# Substitutions in a minibinder against Ribonuclease VapC

Target, Ribonuclease VapC: MFLLDTSIWLEMLLAQERADEAERLLRQIEPSRGFMSQFTLYSLGIILFRFQRHDAFLRLIEDVFRSGFGLVKLDVEDMPTVVEAARAFRLDFDDAYQYVAAEKHGLILVSFDADFDRTPRGRRTPAQVLAALAAGGS

Starting binder: MTVEERKREIQDKIFILEGEKNRLQQQIEDIQDEAEEMHAEGEVTEEKKDELMRKAGRVYRAKMKTKGLIEQLEKELDAL

The predicted pose of the binder on its target:
């Protein structure tokens, strides 16, 4: 069960040079095993609206959630834990939210963001997940 | 080189990379501001929107690489 943080989605939406790695990851993860946080959904909305790409945001919603990807969220009572993670590991709010969401929902955090290497669980890179899926699929 | 001298050298490198990281973030925000200004003025085509998004993506990748270098240096510092 994987939580793909904001960096994975941004690479696909903003950076064509590495979009194929993120796209391969999305194609190889069974949709029922892939998750996005509610914070990531809102962050992508803000970014795409600033680029006047409302069409891309609607397409993202349709493609991601129609395929069967899950949406996870934190509640107000989780916010002290987010603050604790941010302080303990020097994470910004986005990264702290993703870390806590992964912990709360028992998900493997997948990210391009090296800031997670400061955390006890760390992250998997897209390349690491792709390599593990290829070995298991042989 | 003493341990203290090596720690200072690593700390100086981290300081420089933190500045580079912040500059790259500002560039992303400037590109977003450019997109909003062009839209408000009625000057933006779909092709130009795509170009600005690709430009922002390249800067974002550079920022992620810089964050990786900082993390590597922080690990080296902690090992001293």
């Amino acid at each position: 069960m994987f939580l793909l943080d904001t960096s994975i989605w941004l690479e696909m939406l903003l950076a064509q040079e590495r979009a194929d790695e993120a796209e391969r990851l999305l194609r190889q993860i069974e949709p029922s095993r892939g998750f996005m946080s509610q914070f990531t959904l809102y962050s992508l909305g803000i970014i795409l609206f600033r680029f006047q790409r409302h069409d891309a945001f609607l397409r993202l919603i349709e493609d991601v959630f129609r395929s069967g990807f899950g949406l996870v969220k934190l509640d107000v009572e989780d916010m002290p834990t987010v603050v604790e993670a941010a302080r303990a590991f020097r994470l910004d709010f986005d990264d702290a939210y993703q870390y806590v969401a992964a912990e709360k929902h028992g998900l493997i955090l997948v990210s391009f963001d090296a800031d997670f290497d400061r955390t006890p669980r760390g992250r998997r890179t897209p390349a690491q997940v792709l390599a593990a899926l290829a070995a298991g699929g042989s | 080189m003493t341990v203290e001298e090596r720690k200072r050298e690593i700390q100086d490198k981290i300081f420089i990379l933190e500045g580079e990281k912040n500059r790259l973030q500002q560039q992303i925000e400037d590109i977003q501001d450019e997109a909003e200004e062009m839209h408000a003025e009625g000057e933006v085509t779909e092709e130009k929107k795509d170009e600005l998004m690709r430009k922002a993506g390249r800067v974002y990748r550079a920022k992620m690489k810089t964050k990786g270098l900082i993390e590597q240096l922080e690990k080296e510092l902690d090992a001293l």

All structures and outcomes here were predicted by computer, and none was tested experimentally.

## Around target Phe51 and Gln52

The first mutant combined A35E, E46G and E74V. In the starting binder, Ala35 of helix 1 rested against target Phe51; on helix 2, Glu46 lay near target Asp55, and Glu74 formed salt bridges with target Arg90 and Arg118. The combination was computed to be unfavorable, and the starting design remained the parent. The mutant could not be placed reliably on the target. A charge beside Phe51 may have been costly, but no substitution was isolated.

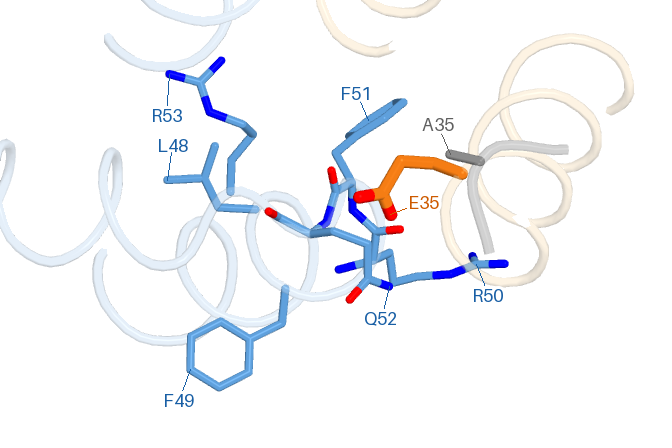
A35E laid onto the parent's pose near target Arg50, Phe51 and Gln52, with the old side chain gray, the new one orange and target residues blue. Dashes in these pictures mark polar contacts in a single prediction; a bond that most other predictions lack is treated as absent in the text.

V44L altered a residue in the binder's loop that had no consistent contact with the target. The modelled interface improved greatly, and this mutant became the parent. Leu44 lay against target Gln52, probably because the longer side chain could reach it. Binder Glu46 also gained a backbone hydrogen bond to target Arg53, while binder His39 lost its hydrogen bond to Gln52.

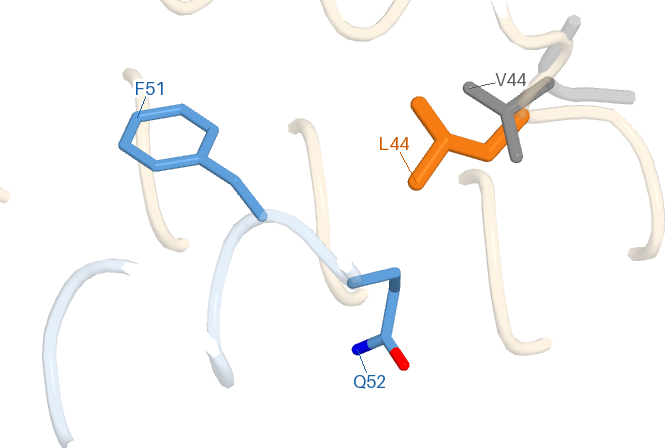
V44L beside target Phe51 and Gln52.

## Helix 1 and target Arg50

Q32W, E36W and M64R came together. Binder Gln32 had hydrogen-bonded to target Arg50 and touched Phe51, binder Glu36 had a salt bridge to Arg50, and Met64 of helix 2 touched target Asp113. This mutant was expected to be a much weaker binder and was dropped. Trp32 still packed but made no hydrogen bond, Trp36 had no lasting contact, and binder Asp33 lost its salt bridge to Arg50. Arg64 paired with target Glu11, which apparently could not offset these losses.

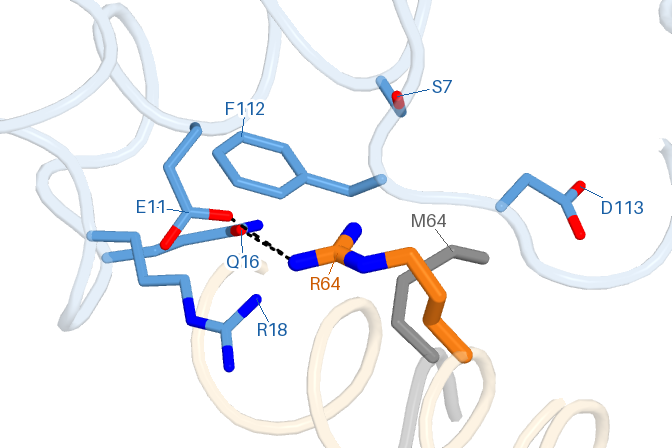
M64R with target Glu11, Phe112 and Asp113.

Q32R alone replaced the same glutamine at target Arg50 and Phe51. It was predicted to diminish binding sharply and was not kept. No dependable bound structure emerged, though repulsion between the new arginine and Arg50 is a plausible cause.

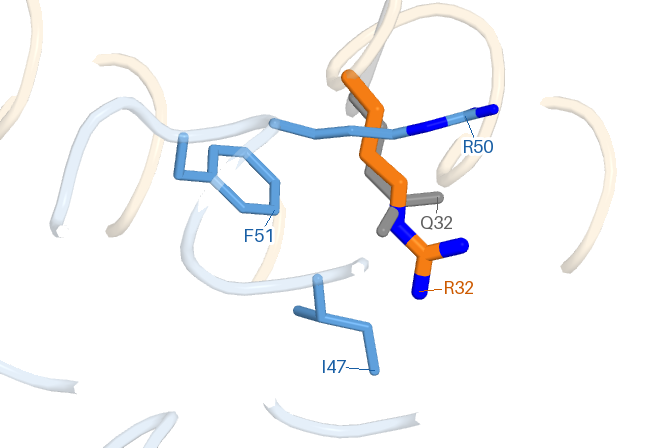
Q32R near target Ile47, Arg50 and Phe51.

The next mutant carried E18R, E36K and R54L. On helix 1, Glu18 had no regular partner and Glu36 paired with target Arg50; on helix 2, Arg54 grazed target Leu14 and Gln16. The modelled interface deteriorated markedly, so the parent stayed. Arg18 sat near the like charge of target Arg90, Leu54 only brushed target Leu14 and Ala15, and the salt bridges from binder positions 33 and 36 disappeared. Placing positive charge near target arginines was the likely problem, though the individual effects were not separated.

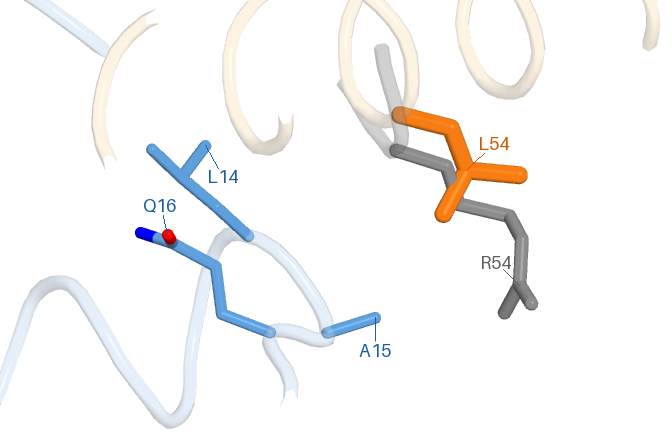
R54L beside target Leu14, Ala15 and Gln16.

Q32M exchanged the glutamine that hydrogen-bonded to target Arg50 for a flexible, nonpolar residue. The substitution was computed to be favorable and was carried forward. Met32 lay against target Arg50 and Phe51, and binder Glu29 gained a salt bridge to Arg50. The phenyl ring and the arginine's hydrocarbon stem probably suited a nonpolar neighbor, making the hydrogen bond dispensable.

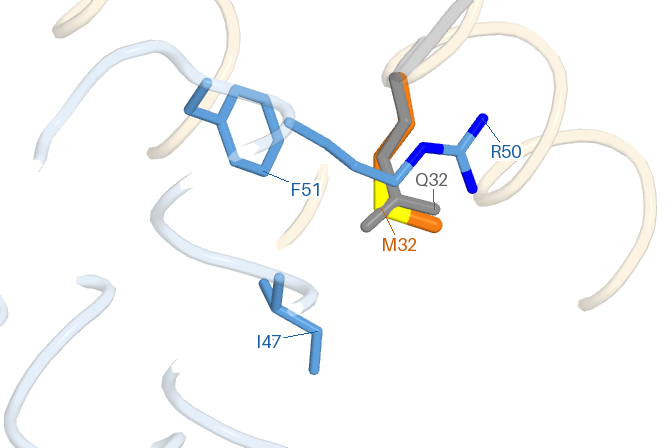
Q32M with target Ile47, Arg50 and Phe51.

E36W, now on its own, removed a glutamate that both packed and paired with target Arg50. A weaker binder was predicted, and Glu36 was retained. Trp36 only skimmed target Arg50 and Gln52, suggesting that bulk could not replace the complementary charge.

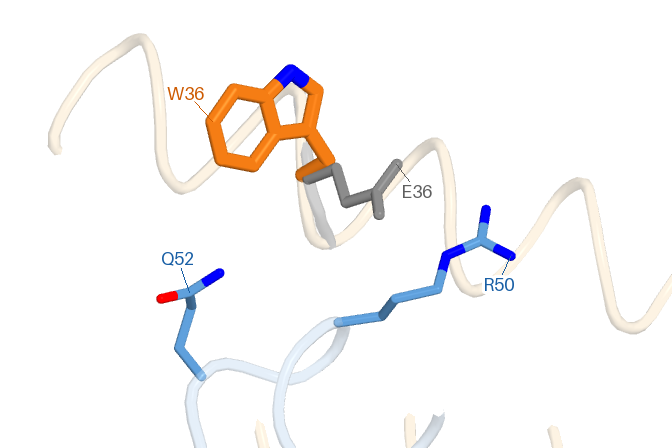
E36W near target Arg50 and Gln52.

M32L put a branched side chain where methionine had touched target Arg50 and Phe51. Predicted binding was essentially unchanged, and the parent kept Met32. Leu32 made the same contacts, so either medium-sized nonpolar residue seemed to serve.

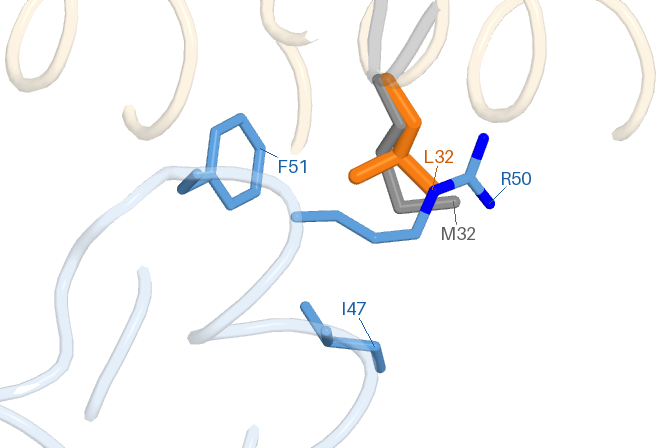
M32L beside target Ile47, Arg50 and Phe51.

## Along both helices

Y60N shortened a helix 2 residue that lay against target Ser7 and Leu10. It was computed to be neutral and was not adopted. Asn60 scarcely reached Leu10, which implied that the tyrosine's packing contributed little.

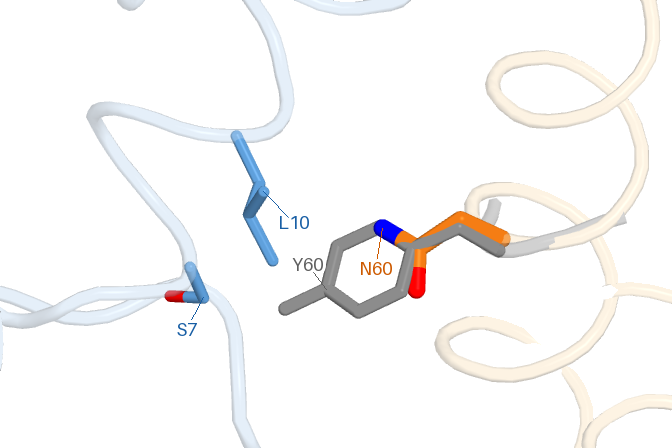
Y60N with target Ser7 and Leu10.

M32L was then combined with A35S and E71V. Binder Met32 had touched target Arg50 and Phe51, and binder Ala35 had touched Phe51. Glu71 of helix 2 had contacted target Ala114 and paired with Arg118, close to the like charge of Asp115. The set was predicted to boost binding and became the parent.

Leu32 preserved the packing, and Ser35 added a hydrogen bond to the backbone of target Arg50 while still touching Phe51. Val71 rested on target Ala114, and salt bridges formed from binder Lys67 to target Asp95 and from binder Glu74 to target Arg118. Since M32L alone had been neutral, the gain plausibly came from the serine's hydrogen bond, relief of repulsion near Asp115, or both.

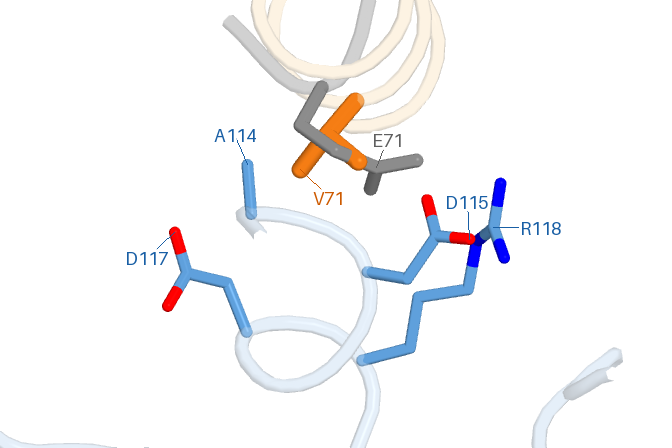
E71V among target Ala114, Asp115, Asp117 and Arg118.

S35V, K49R and K67H were made together. Binder Ser35 and Lys49 had hydrogen-bonded to the target backbone at Arg50 and Gln52, respectively, and binder Lys67 had paired with target Asp95, Asp113 and Asp115. The mutant was computed to be strongly unfavorable and was discarded. Val35 and Arg49 still packed against the target but lacked the backbone hydrogen bonds, and His67 traded the salt bridges for a hydrogen bond to Asp115. Any of these losses could have mattered; histidine, being short and mostly uncharged, is generally a poor substitute for lysine among aspartates.

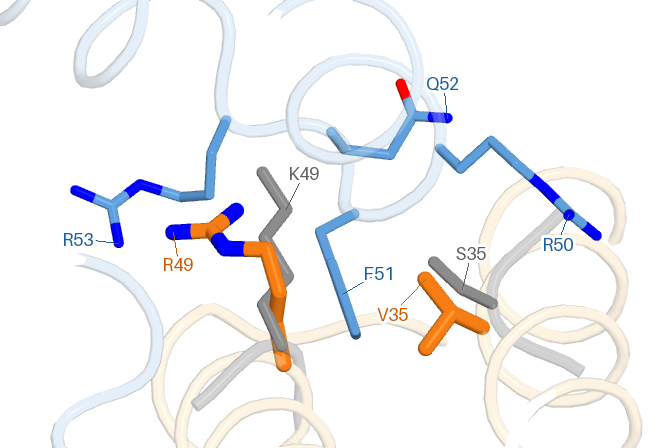
K49R and S35V beside target Arg50, Phe51, Gln52 and Arg53.

## Acids facing target Arg50 and Arg53

D33T removed a helix 1 aspartate that formed a salt bridge with target Arg50. The modelled interface was about as good as before, and the parent stood. Thr33 made only glancing contact with Arg50. Binder Glu29 and Glu36 may have supplied enough negative charge, or new contacts from binder Tyr60 and Arg61 to target Glu11 may have compensated.

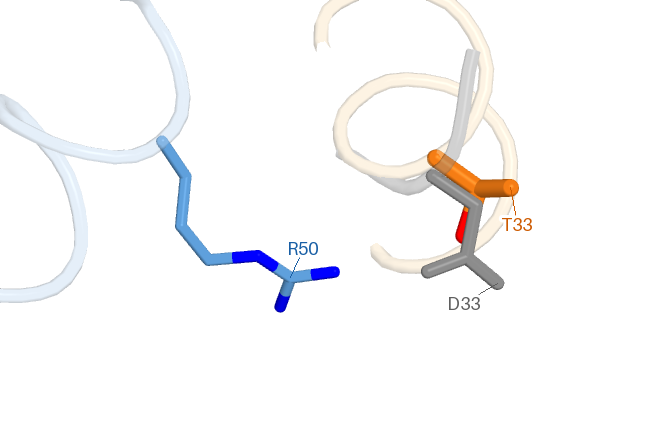
D33T next to target Arg50.

E46Y replaced a glutamate early in helix 2 that engaged target Arg53 through a salt bridge and a backbone hydrogen bond. The mutant was expected to bind much like the parent and was set aside. Tyr46 found no stable partner, and binder Asp50 also lost its salt bridge to Arg53. Binder Lys49 was no longer close to that arginine, however, so reduced repulsion perhaps balanced the losses.

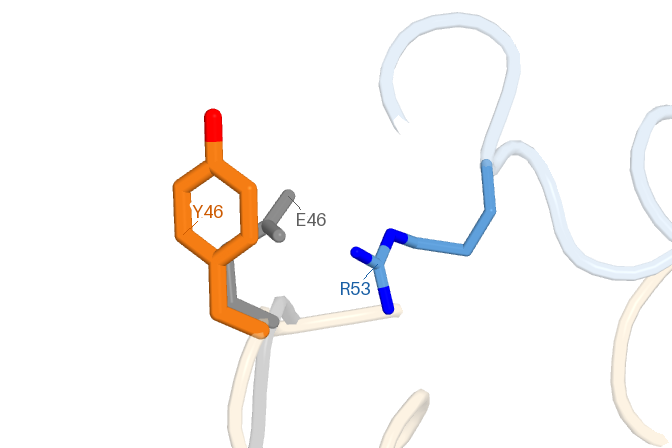
E46Y near target Arg53.

## The middle and end of helix 2

Y60I put an aliphatic residue in place of the ring that touched target Ser7 and Leu10. Computed binding hardly moved, and Tyr60 stayed. Ile60 lightly contacted target Leu10 and Leu14, again suggesting a tolerant position.

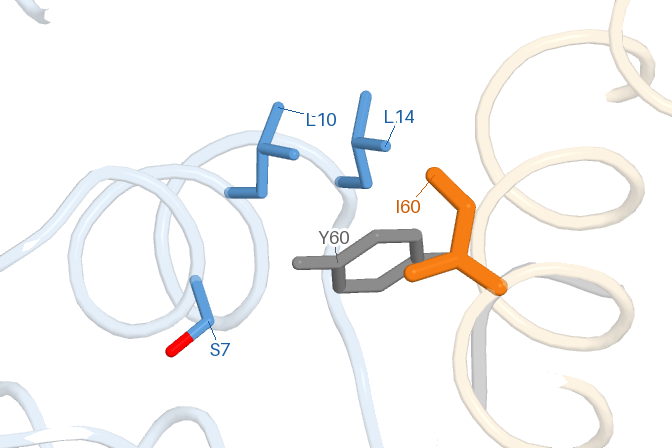
Y60I with target Ser7, Leu10 and Leu14.

K75E reversed the charge of a binder residue with no persistent target contact. The substitution was predicted to be neutral and was left out. Glu75 just reached target Asp117, presumably too marginally to matter. A new backbone hydrogen bond between binder Arg58 and target Gln16 brought no evident benefit.

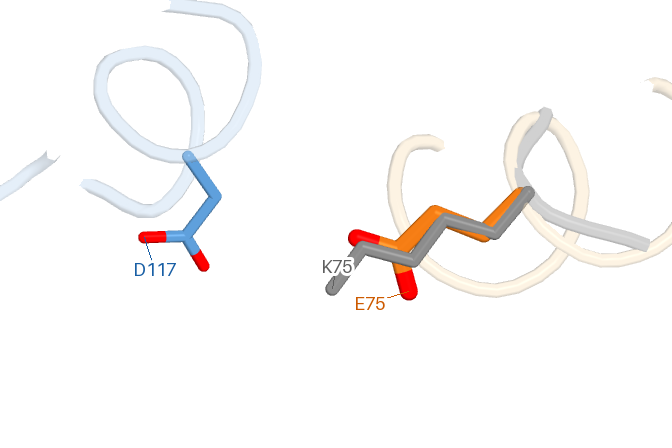
K75E near target Asp117.

E76I changed the neighboring binder residue, which also lacked a regular partner. The modelled interface neither improved nor deteriorated, and the parent was retained. Ile76 likewise stayed clear of the target, which likely explains the result.

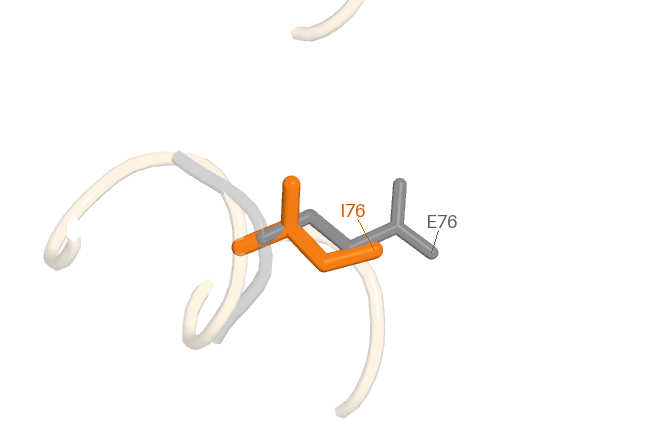
E76I, with no target residue near enough to be shown.

## The interface as a whole

The best design carried V44L, Q32L (by way of Met32), A35S and E71V. Its interface was predicted with confidence, and it was expected to be a much stronger binder than the starting design.

Final binder: MTVEERKREIQDKIFILEGEKNRLQQQIEDILDESEEMHAEGELTEEKKDELMRKAGRVYRAKMKTKGLIVQLEKELDAL

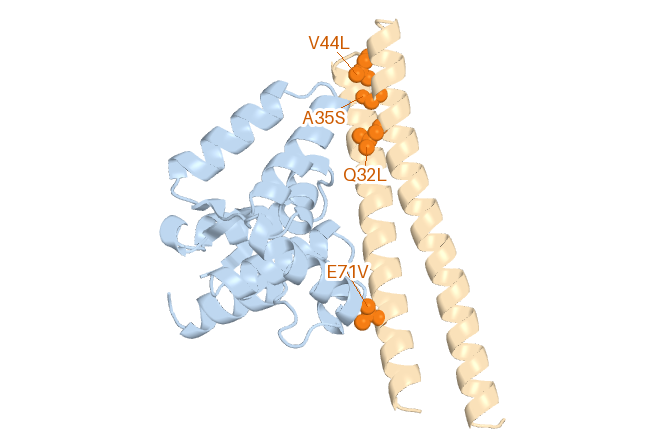
The final complex, with the target pale blue, the binder pale orange and side chains that differ from the start as orange spheres.

The predictions favored a binder built around the target stretch from Arg50 to Arg53. Binder Ile31, Leu52 and Met53 covered target Phe51, joined by methionine or leucine at position 32. Leucine at loop position 44, reaching target Gln52, gave the clearest single gain. Target Arg50 was best served by nearby acids, notably binder Glu36.

The favored design also had Ser35 and Lys49 hydrogen-bonding to the target backbone, Lys67 among the target's aspartates, and an uncharged Val71 on target Ala114, although these positions were only varied in combinations. Binder positions 33, 46, 60, 75 and 76 tolerated the substitutions tried. The predictions argued against positive charge facing target Arg50, tryptophan in place of binder Glu36, and giving up the polar contacts of binder Ser35, Lys49 and Lys67 together.